# Nanobody substitutions against an ArsC family regulator

The target is an ArsC family transcriptional regulator from Verrucomicrobiota, or possibly one domain of it.

Target sequence: MIFYGYNKCSTCRDASKWLLFQGITVVSKEIRETPPSREELQFALEQTGDVRKILNSSGVEYRAMGLKDRLASLTTDEIFTLIQENGNLCKRPFLIDQVNGVALAGFKADKWAKALSC

Starting nanobody (VHH): QVQLVESGGGLVQAGGSLRLSCAASGRTFIILVAGWFRQAPGKEREFVAVVYWETGNTDYAHSVKGRFTISRDNAKNTVYLQMNSLKPEDTAVYYCAVLVRTRSGIVPSYWGQGTQVTVSS

Computed backbone of the complex, before any changes:
């Protein structure tokens, strides 16, 4: 199970507190330095049904690139390329476990508890 | 593997103060989050306070805000809980816990054995 996050992200900190309380072990990666792989992003898209649920639409990079107006004209591959080039475009924390069918973008304790059988 | 040693618990009169300490030791690790949790007899374990190690940000349970202060000493890998204005309701076993990052990037949690705090009226 892989946790993609960044220490100055408040929702990433909330998730870390929750992981500590639950006693859940993860492999941690810095999302800006090591964005989720294309395979992981594809799996998350299949689980969510909507690429917008993976994107950090409130982020500075999202707005600077004008993605709100461009998104409908971009293919899935083009969107994954943008995320690979700039991990801040990915919603964080991003939790993935392909073996157990887990893909979570952004922290919500009730959703994470249900997905991880807590 | 990381070992946690808690100290500073005991018996105190209501309105008094205690300071808990938790020292982490072991092979190469970096603390990411450290915190205090408590469990009173017959109750579920509850969150008390956390400190996020790199940034120094803190968070507290509503029931302890303004009375308890969490702090850390980076050099000693030690987390503290200063408990002021203690109430009988604060009586519990207090557990220290840490999330750490190992060299492999795995992020396990470690928990202390607990220290008893008893607040008499």
């Amino acid at each position: 199970m892989i946790f993609y996050g960044y220490n100055k992200c408040s929702t990433c900190r909330d998730a870390s507190k929750w992981l500590l309380f639950q006693g859940i072990t993860v492999v941690s990666k810095e999302i800006r330095e090591t964005p989720p792989s294309r395979e992981e992003l594809q799996f998350a898209l299949e689980q969510t049904g909507d690429v917008r649920k993976i994107l950090n639409s409130s982020g500075v990079e999202y707005r600077a690139m004008g993605l709100k107006d461009r998104l409908a004209s971009l293919t899935t591959d083009e969107i994954f390329t943008l995320i690979q080039e700039n991990g801040n475009l990915c919603k964080r924390p991003f939790l993935i476990d392909q073996v157990n069918g887990v893909a979570l973008a952004g922290f919500k304790a009730d959703k994470w508890a249900k997905a991880l059988s807590c | 593997q990381v070992q946690l040693v808690e100290s500073g618990g005991g018996l105190v009169q209501a309105g008094g103060s205690l300071r808990l300490s938790c020292a982490a030791s072991g092979r190469t690790f970096i603390i990411l989050v450290a915190g205090w949790f408590r469990q009173a007899p017959g109750k579920e374990r509850e969150f008390v306070a956390v400190v996020y190690w790199e940034t120094g940000n803190t968070d507290y349970a509503h029931s302890v805000k303004g009375r308890f202060t969490i702090s850390r000493d980076n050099a000693k890998n030690t987390v503290y809980l200063q408990m002021n204005s203690l109430k009988p309701e604060d009586t519990a076993v207090y557990y220290c816990a840490v999330l750490v990052r190992t060299r492999s990037g795995i992020v396990p949690s470690y928990w202390g054995q607990g220290t008893q705090v008893t607040v008499s009226s």

The site spans a target helix, from Arg13 to Phe21, a strand from Val26 to Ser28, and loops carrying Asn7, Gly23 and Thr25. The nanobody covers the helix with CDR and framework side chains, while its CDR3 backbone pairs with the strand. Numbering is sequential along each chain and follows no antibody scheme.

All structures and binding outcomes here are computed, not measured. Each step alters the best design so far, and every substitution is in the binder.

## Step 1: D59Y and S109R

Asp59 in CDR2 forms a salt bridge with target Lys17, and Ser109 in CDR3 grazes target Leu20 and Gly23. With D59Y and S109R, predicted affinity worsens sharply. No reliable pose emerges, and the starting design stays. Losing the charge pair or crowding position 109 could each be responsible.

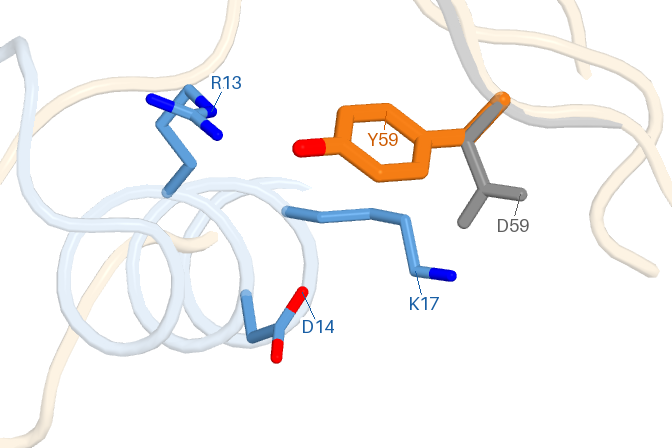
D59Y laid onto the earlier pose near target Arg13, Asp14 and Lys17, with the old side chain gray, the new one orange and target residues blue. Only one of the repeated predictions is pictured each time, with dashes for its possible hydrogen bonds; only those that persist from model to model count as bonds in the text.

## Step 2: Y52F and V107P

Tyr52 in CDR2 lies against target Arg13 and hydrogen bonds to its backbone. Val107 in CDR3 pairs backbones with target Val26 and touches target Ser28. The binder with Y52F and V107P is a far weaker predicted hit, has no dependable pose and is dropped. Both substitutions may cost hydrogen bonds, since phenylalanine lacks the hydroxyl and proline lacks a backbone NH.

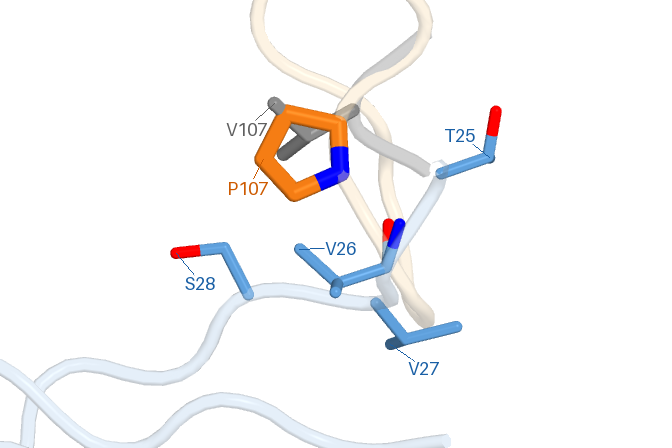
V107P laid onto the earlier pose, beside target Thr25 through Ser28.

## Step 3: V50P and N57R

In CDR2, Val50 rests against target Lys17 and Asn57 against target Arg13. Versus the start, the V50P and N57R variant is predicted to be much the weaker binder and is set aside. Its placement is uncertain. Proline may distort the binder's strand, and arginine may repel target Arg13.

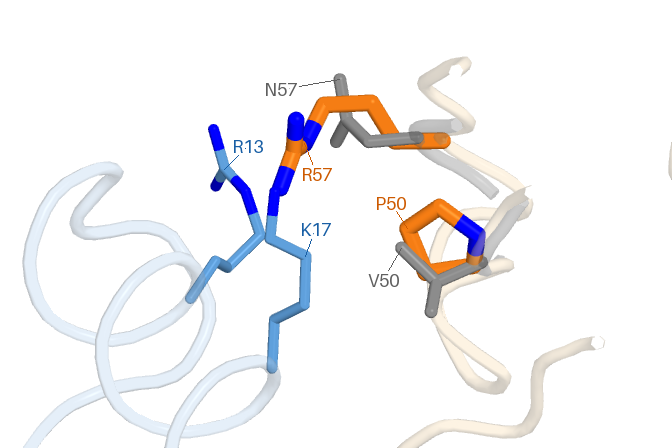
V50P and N57R laid onto the earlier pose, with target Arg13 and Lys17.

## Step 4: G35N and L99I

Gly35 in CDR1 brushes target Leu20, while Leu99 in CDR3 packs against target Ser16 and Leu20. G35N with L99I yields a binder expected to grip far less firmly, so neither is kept. It finds no clear pose. A new side chain at 35, or branching nearer the backbone at 99, may crowd target Leu20.

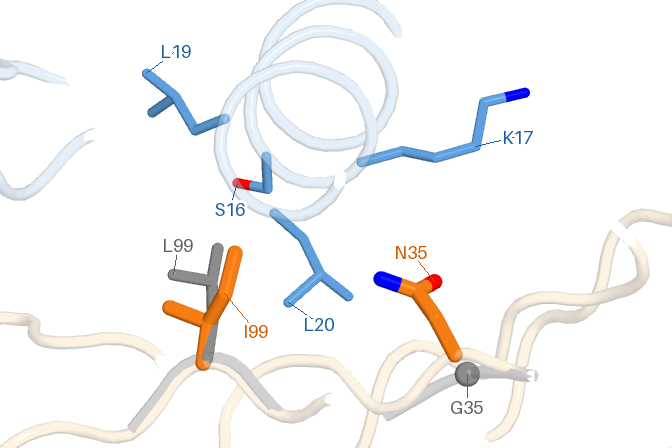
G35N and L99I laid onto the earlier pose, with target Ser16, Lys17, Leu19 and Leu20.

## Step 5: V98A and P108R

In CDR3, Val98 has only a glancing contact with target Leu20, as does Pro108 with target Thr25. With V98A and P108R, predicted affinity improves, and both are carried forward.

Arg108 packs against target Thr25. Elsewhere, binder Val33 reaches target Ser16, binder Leu99 reaches target Leu19, and binder Ser109 hydrogen bonds to the backbone of target Leu20. The loop may settle more closely, though neither substitution can be credited alone.

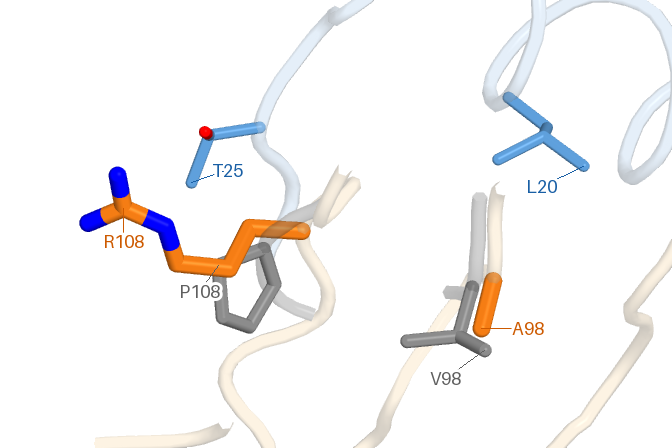
V98A and P108R, with target Leu20 and Thr25.

## Step 6: N57D and A98V

Asn57 now only skims target Arg13, and Ala98 skims target Leu20. The binder with N57D and the reversion A98V is a weaker predicted hit than the best design so far, and is dropped. The pose changes, leaving Asp57 without a steady partner and Val98 just touching target Phe21. No salt bridge to target Arg13 appears, and either substitution could cause the loss.

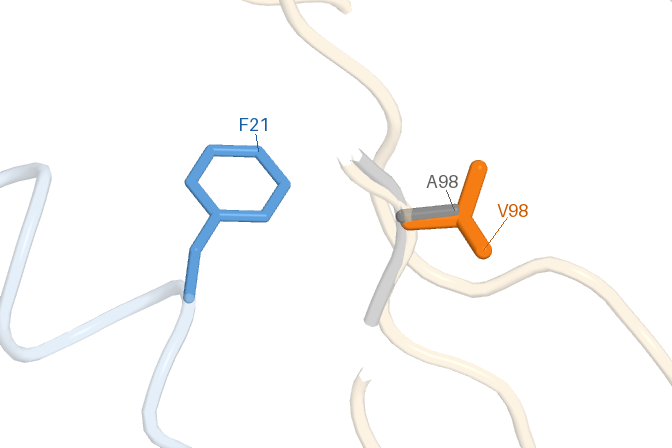
A98V near target Phe21, with the old binder laid onto the new pose.

## Step 7: S109G

Ser109 sits against target Leu20 and hydrogen bonds to its backbone. Versus the best design so far, the S109G variant is predicted to bind far more weakly, so serine stays. No trustworthy pose remains. Glycine removes the hydroxyl and probably loosens CDR3.

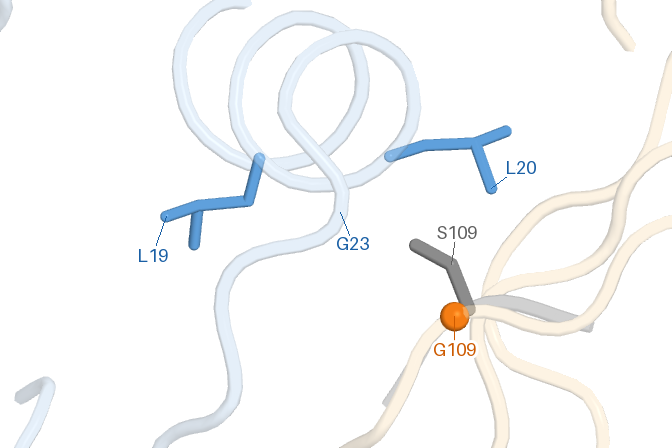
S109G, with target Leu19, Leu20 and Gly23.

## Step 8: V33L

Val33 in CDR1 contacts target Ser16. V33L yields a binder expected to grip about as firmly, and the best design so far is unchanged. Leu33 spans target Ser16, Lys17 and Leu20, but binder Val50, Leu99 and Arg108 lose their packing against target Lys17, Leu19 and Thr25, respectively. The gains and losses plausibly cancel.

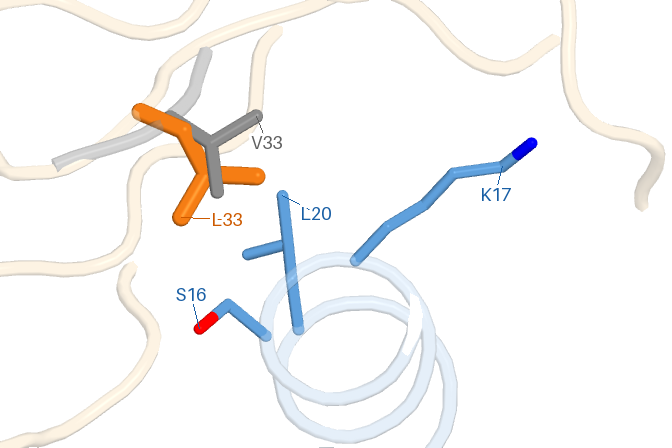
V33L, with target Ser16, Lys17 and Leu20.

## Step 9: A97V and S109M

Ala97 and Ser109 in CDR3 both meet target Leu20, the serine also bonding to its backbone. With A97V and S109M, predicted affinity worsens, and the pair is discarded. The binder moves to another patch: both new residues touch target Met65, and Met109 adds packing against target Glu85 and Asn86 and a backbone hydrogen bond to the glutamate. The larger side chains may not fit around target Leu20.

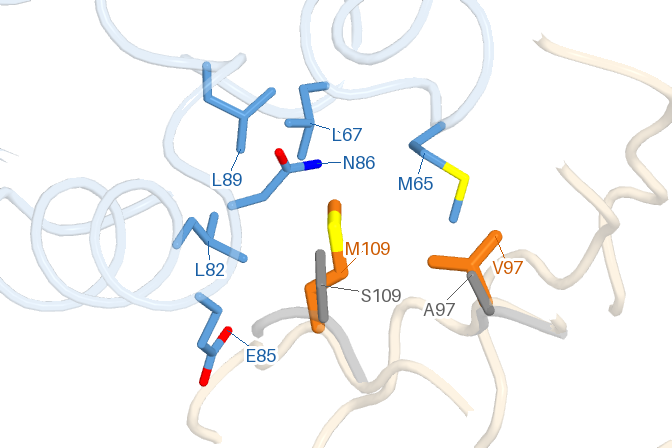
A97V and S109M near target Met65, Glu85 and Asn86, with the old binder laid onto the new pose.

## Step 10: Y52R and I106H

Tyr52 holds target Arg13, while Ile106 in CDR3 lightly touches target Thr25 through Val27. The binder with Y52R and I106H is a far weaker predicted hit and is not kept. In its altered pose, Arg52 grazes target Leu20 and His106 has no lasting contact. Replacing the ring beside target Arg13 with a like charge is a plausible cause, though the histidine may contribute.

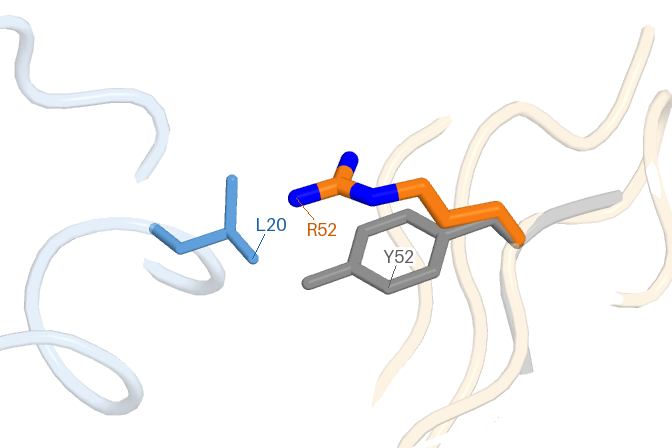
Y52R near target Leu20, with the old binder laid onto the new pose.

## Step 11: R101I and V107L

In CDR3, Arg101 brushes target Ser28, and Val107 meets target Val26 through both backbone and side chain. Versus the best design so far, the R101I and V107L variant is the weaker predicted binder and is dropped.

Leu107 retains those contacts and adds target Ser28. However, packing against target Leu19 and Thr25 disappears, along with binder Ser109's hydrogen bond, suggesting that the pair shifts the rest of CDR3.

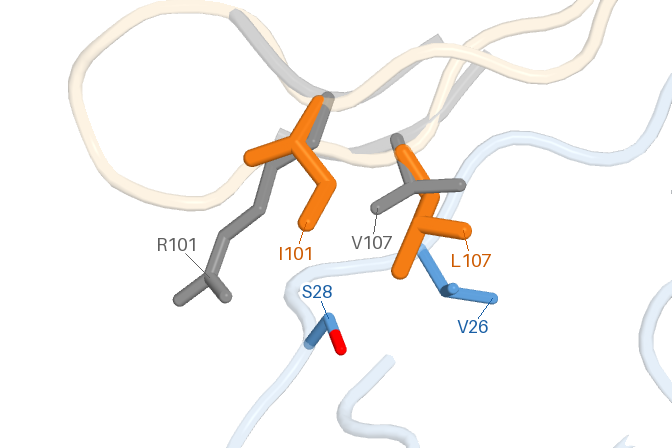
R101I and V107L, with target Val26 and Ser28.

## Step 12: Y52D and E54D

Tyr52 engages target Arg13, and nearby Glu54 hydrogen bonds to target Asn7. Y52D with E54D yields a binder expected to grip far less firmly, and both are discarded. The pose is unresolved. Although an acid might seem to suit target Arg13, the aspartates are probably too short to preserve the original contacts.

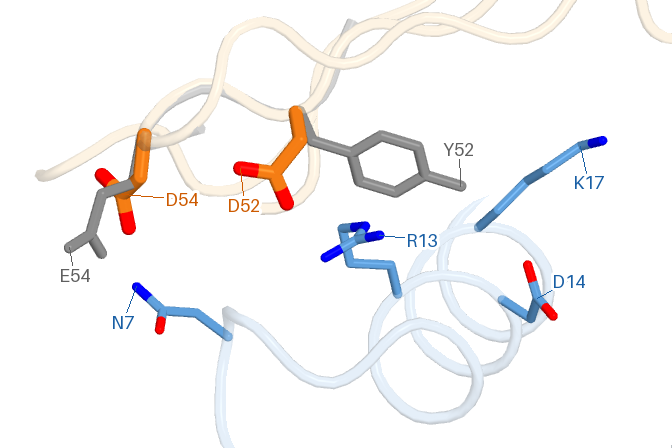
Y52D and E54D laid onto the earlier pose, with target Asn7, Arg13, Asp14 and Lys17.

## Step 13: L99A

Leu99 covers target Ser16, Leu19 and Leu20. With L99A, predicted affinity falls steeply, so leucine stays. No convincing pose forms, probably because alanine leaves a gap over the helix.

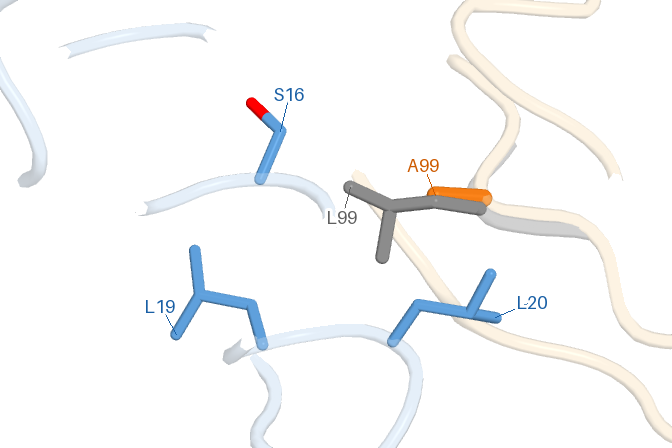
L99A laid onto the earlier pose, with target Ser16, Leu19 and Leu20.

## Step 14: V33L and L99A

Val33 and Leu99 both touch target Ser16, with the leucine extending to target Leu19 and Leu20. The binder with V33L and L99A is a stronger predicted hit and becomes the best design so far.

Leu33 covers target Ser16, Lys17 and Leu20, while Ala99 scarcely reaches the last of these. Binder Thr55 and Asn57 gain packing against target Asn7 and Arg13, respectively. The improvement comes even though binder Ser109 loses its hold on target Leu20 and binder Asp59 nears the like charge of target Asp14.

Alone, V33L is neutral and L99A is very costly. The likely explanation is that this patch needs a leucine from one position or the other, and that alanine at 99 gives Leu33 room to fit.

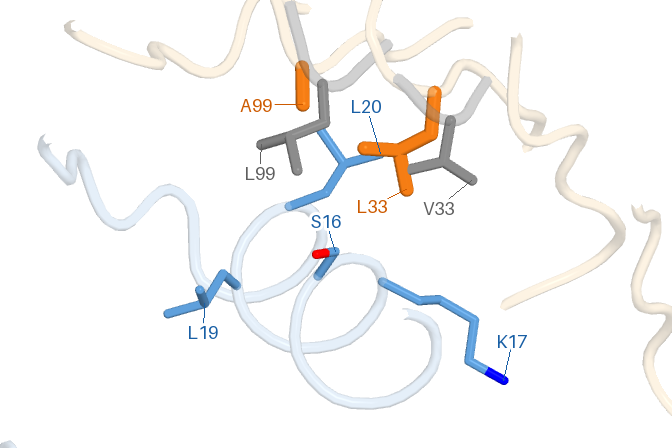
V33L and L99A, with target Ser16, Lys17, Leu19 and Leu20.

## Step 15: Y52K and S109N

Tyr52 still holds target Arg13, and Ser109 now rests against target Gly23. Versus the best design so far, the Y52K and S109N variant is predicted to bind far more weakly and is dropped. It cannot be placed reliably. Lysine loses the ring and may repel target Arg13, while asparagine may crowd the target loop.

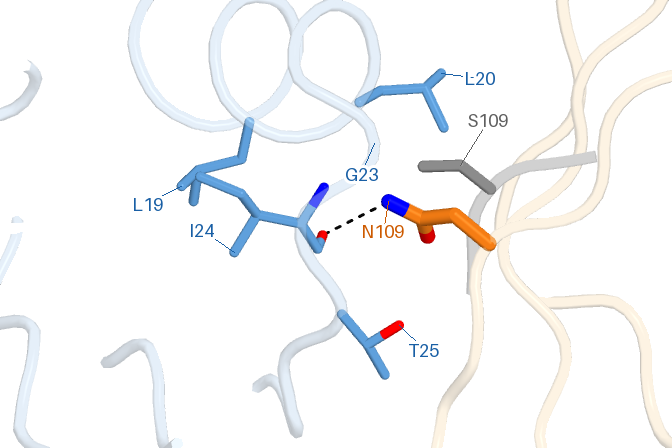
S109N, with target Leu19, Leu20 and Gly23 through Thr25.

## Step 16: L32E

Leu32 in CDR1 has no steady contact with the target. L32E yields a binder expected to grip more firmly, and it is carried forward. Glu32 makes no steady contact either, so the contacts do not explain the gain.

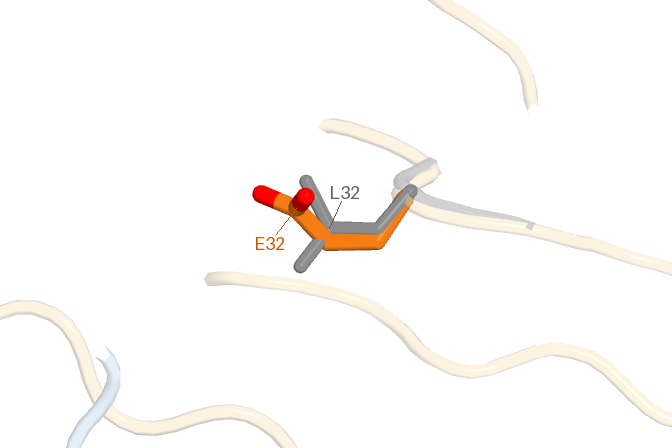
L32E, with no target residue close enough to draw.

## Step 17: Y52T

Tyr52 packs against target Arg13 and bonds to its backbone. With Y52T, predicted affinity worsens greatly, so tyrosine stays. Thr52 still touches target Arg13 but loses the hydrogen bond. This isolated substitution suggests that a hydroxyl is not enough without the ring's reach and surface.

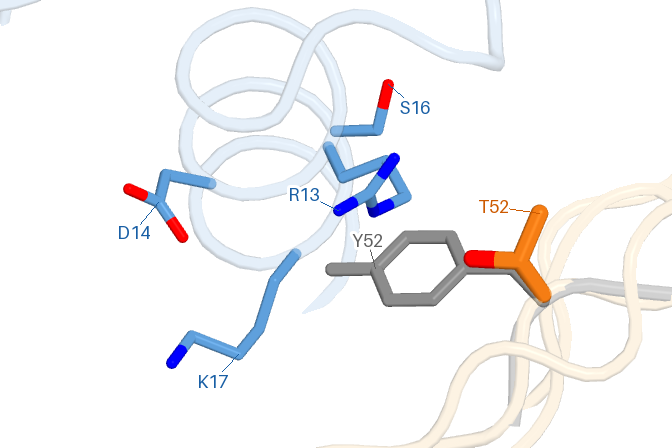
Y52T, with target Arg13, Asp14, Ser16 and Lys17.

## The final design: L32E, V33L, V98A, L99A and P108R

The best design overall comes from step 16. It is predicted to bind far better than the start, and its interface is modelled with confidence.

Final sequence: QVQLVESGGGLVQAGGSLRLSCAASGRTFIIELAGWFRQAPGKEREFVAVVYWETGNTDYAHSVKGRFTISRDNAKNTVYLQMNSLKPEDTAVYYCAAAVRTRSGIVRSYWGQGTQVTVSS

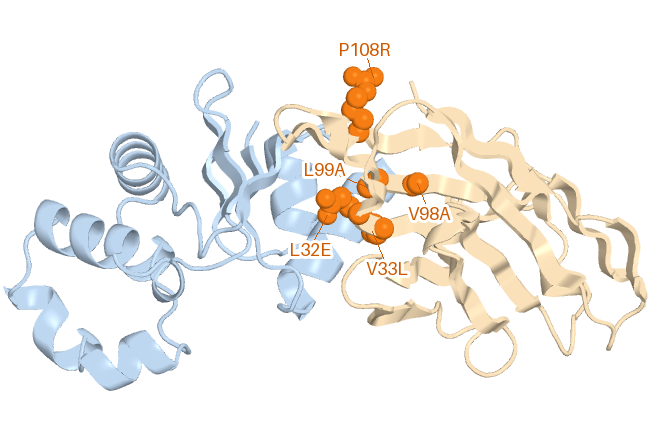
The final complex, with the target pale blue, the binder pale orange and side chains that differ from the start as orange spheres.

## What this target wants from a binder

The predictions favor closely fitted hydrophobic cover over the target helix. Binder Leu33 with a small Ala99 does best around target Ser16 and Leu20, with binder Ala97 alongside. Framework Phe37, Arg45 and Trp111 surround target Phe21, although these positions are untested.

In CDR2, the favored residue at 52 is tyrosine, bonded to the backbone of target Arg13. Every variant replacing it fares far worse, though only Y52T isolates the position. The best model also keeps binder Glu54 at target Asn7, and binder Phe47, Val50 and an acidic Asp59 around target Lys17.

In CDR3, the predictions favor keeping the backbones of Gly105 and Val107 paired with target Ser28 and Val26. They also favor Arg108 against target Thr25, together with binder Ala98 and Ser109. Glutamate at binder position 32 helps for no evident structural reason.

The predictions argue against glycine at 109 and against shrinking 99 without enlarging 33. With less certainty, because these come in pairs, they also disfavor proline at 50 or 107, charge at 57, and added bulk at 35, 97 or 109. Positions that share a target patch are worth varying together, since their separate effects can mislead.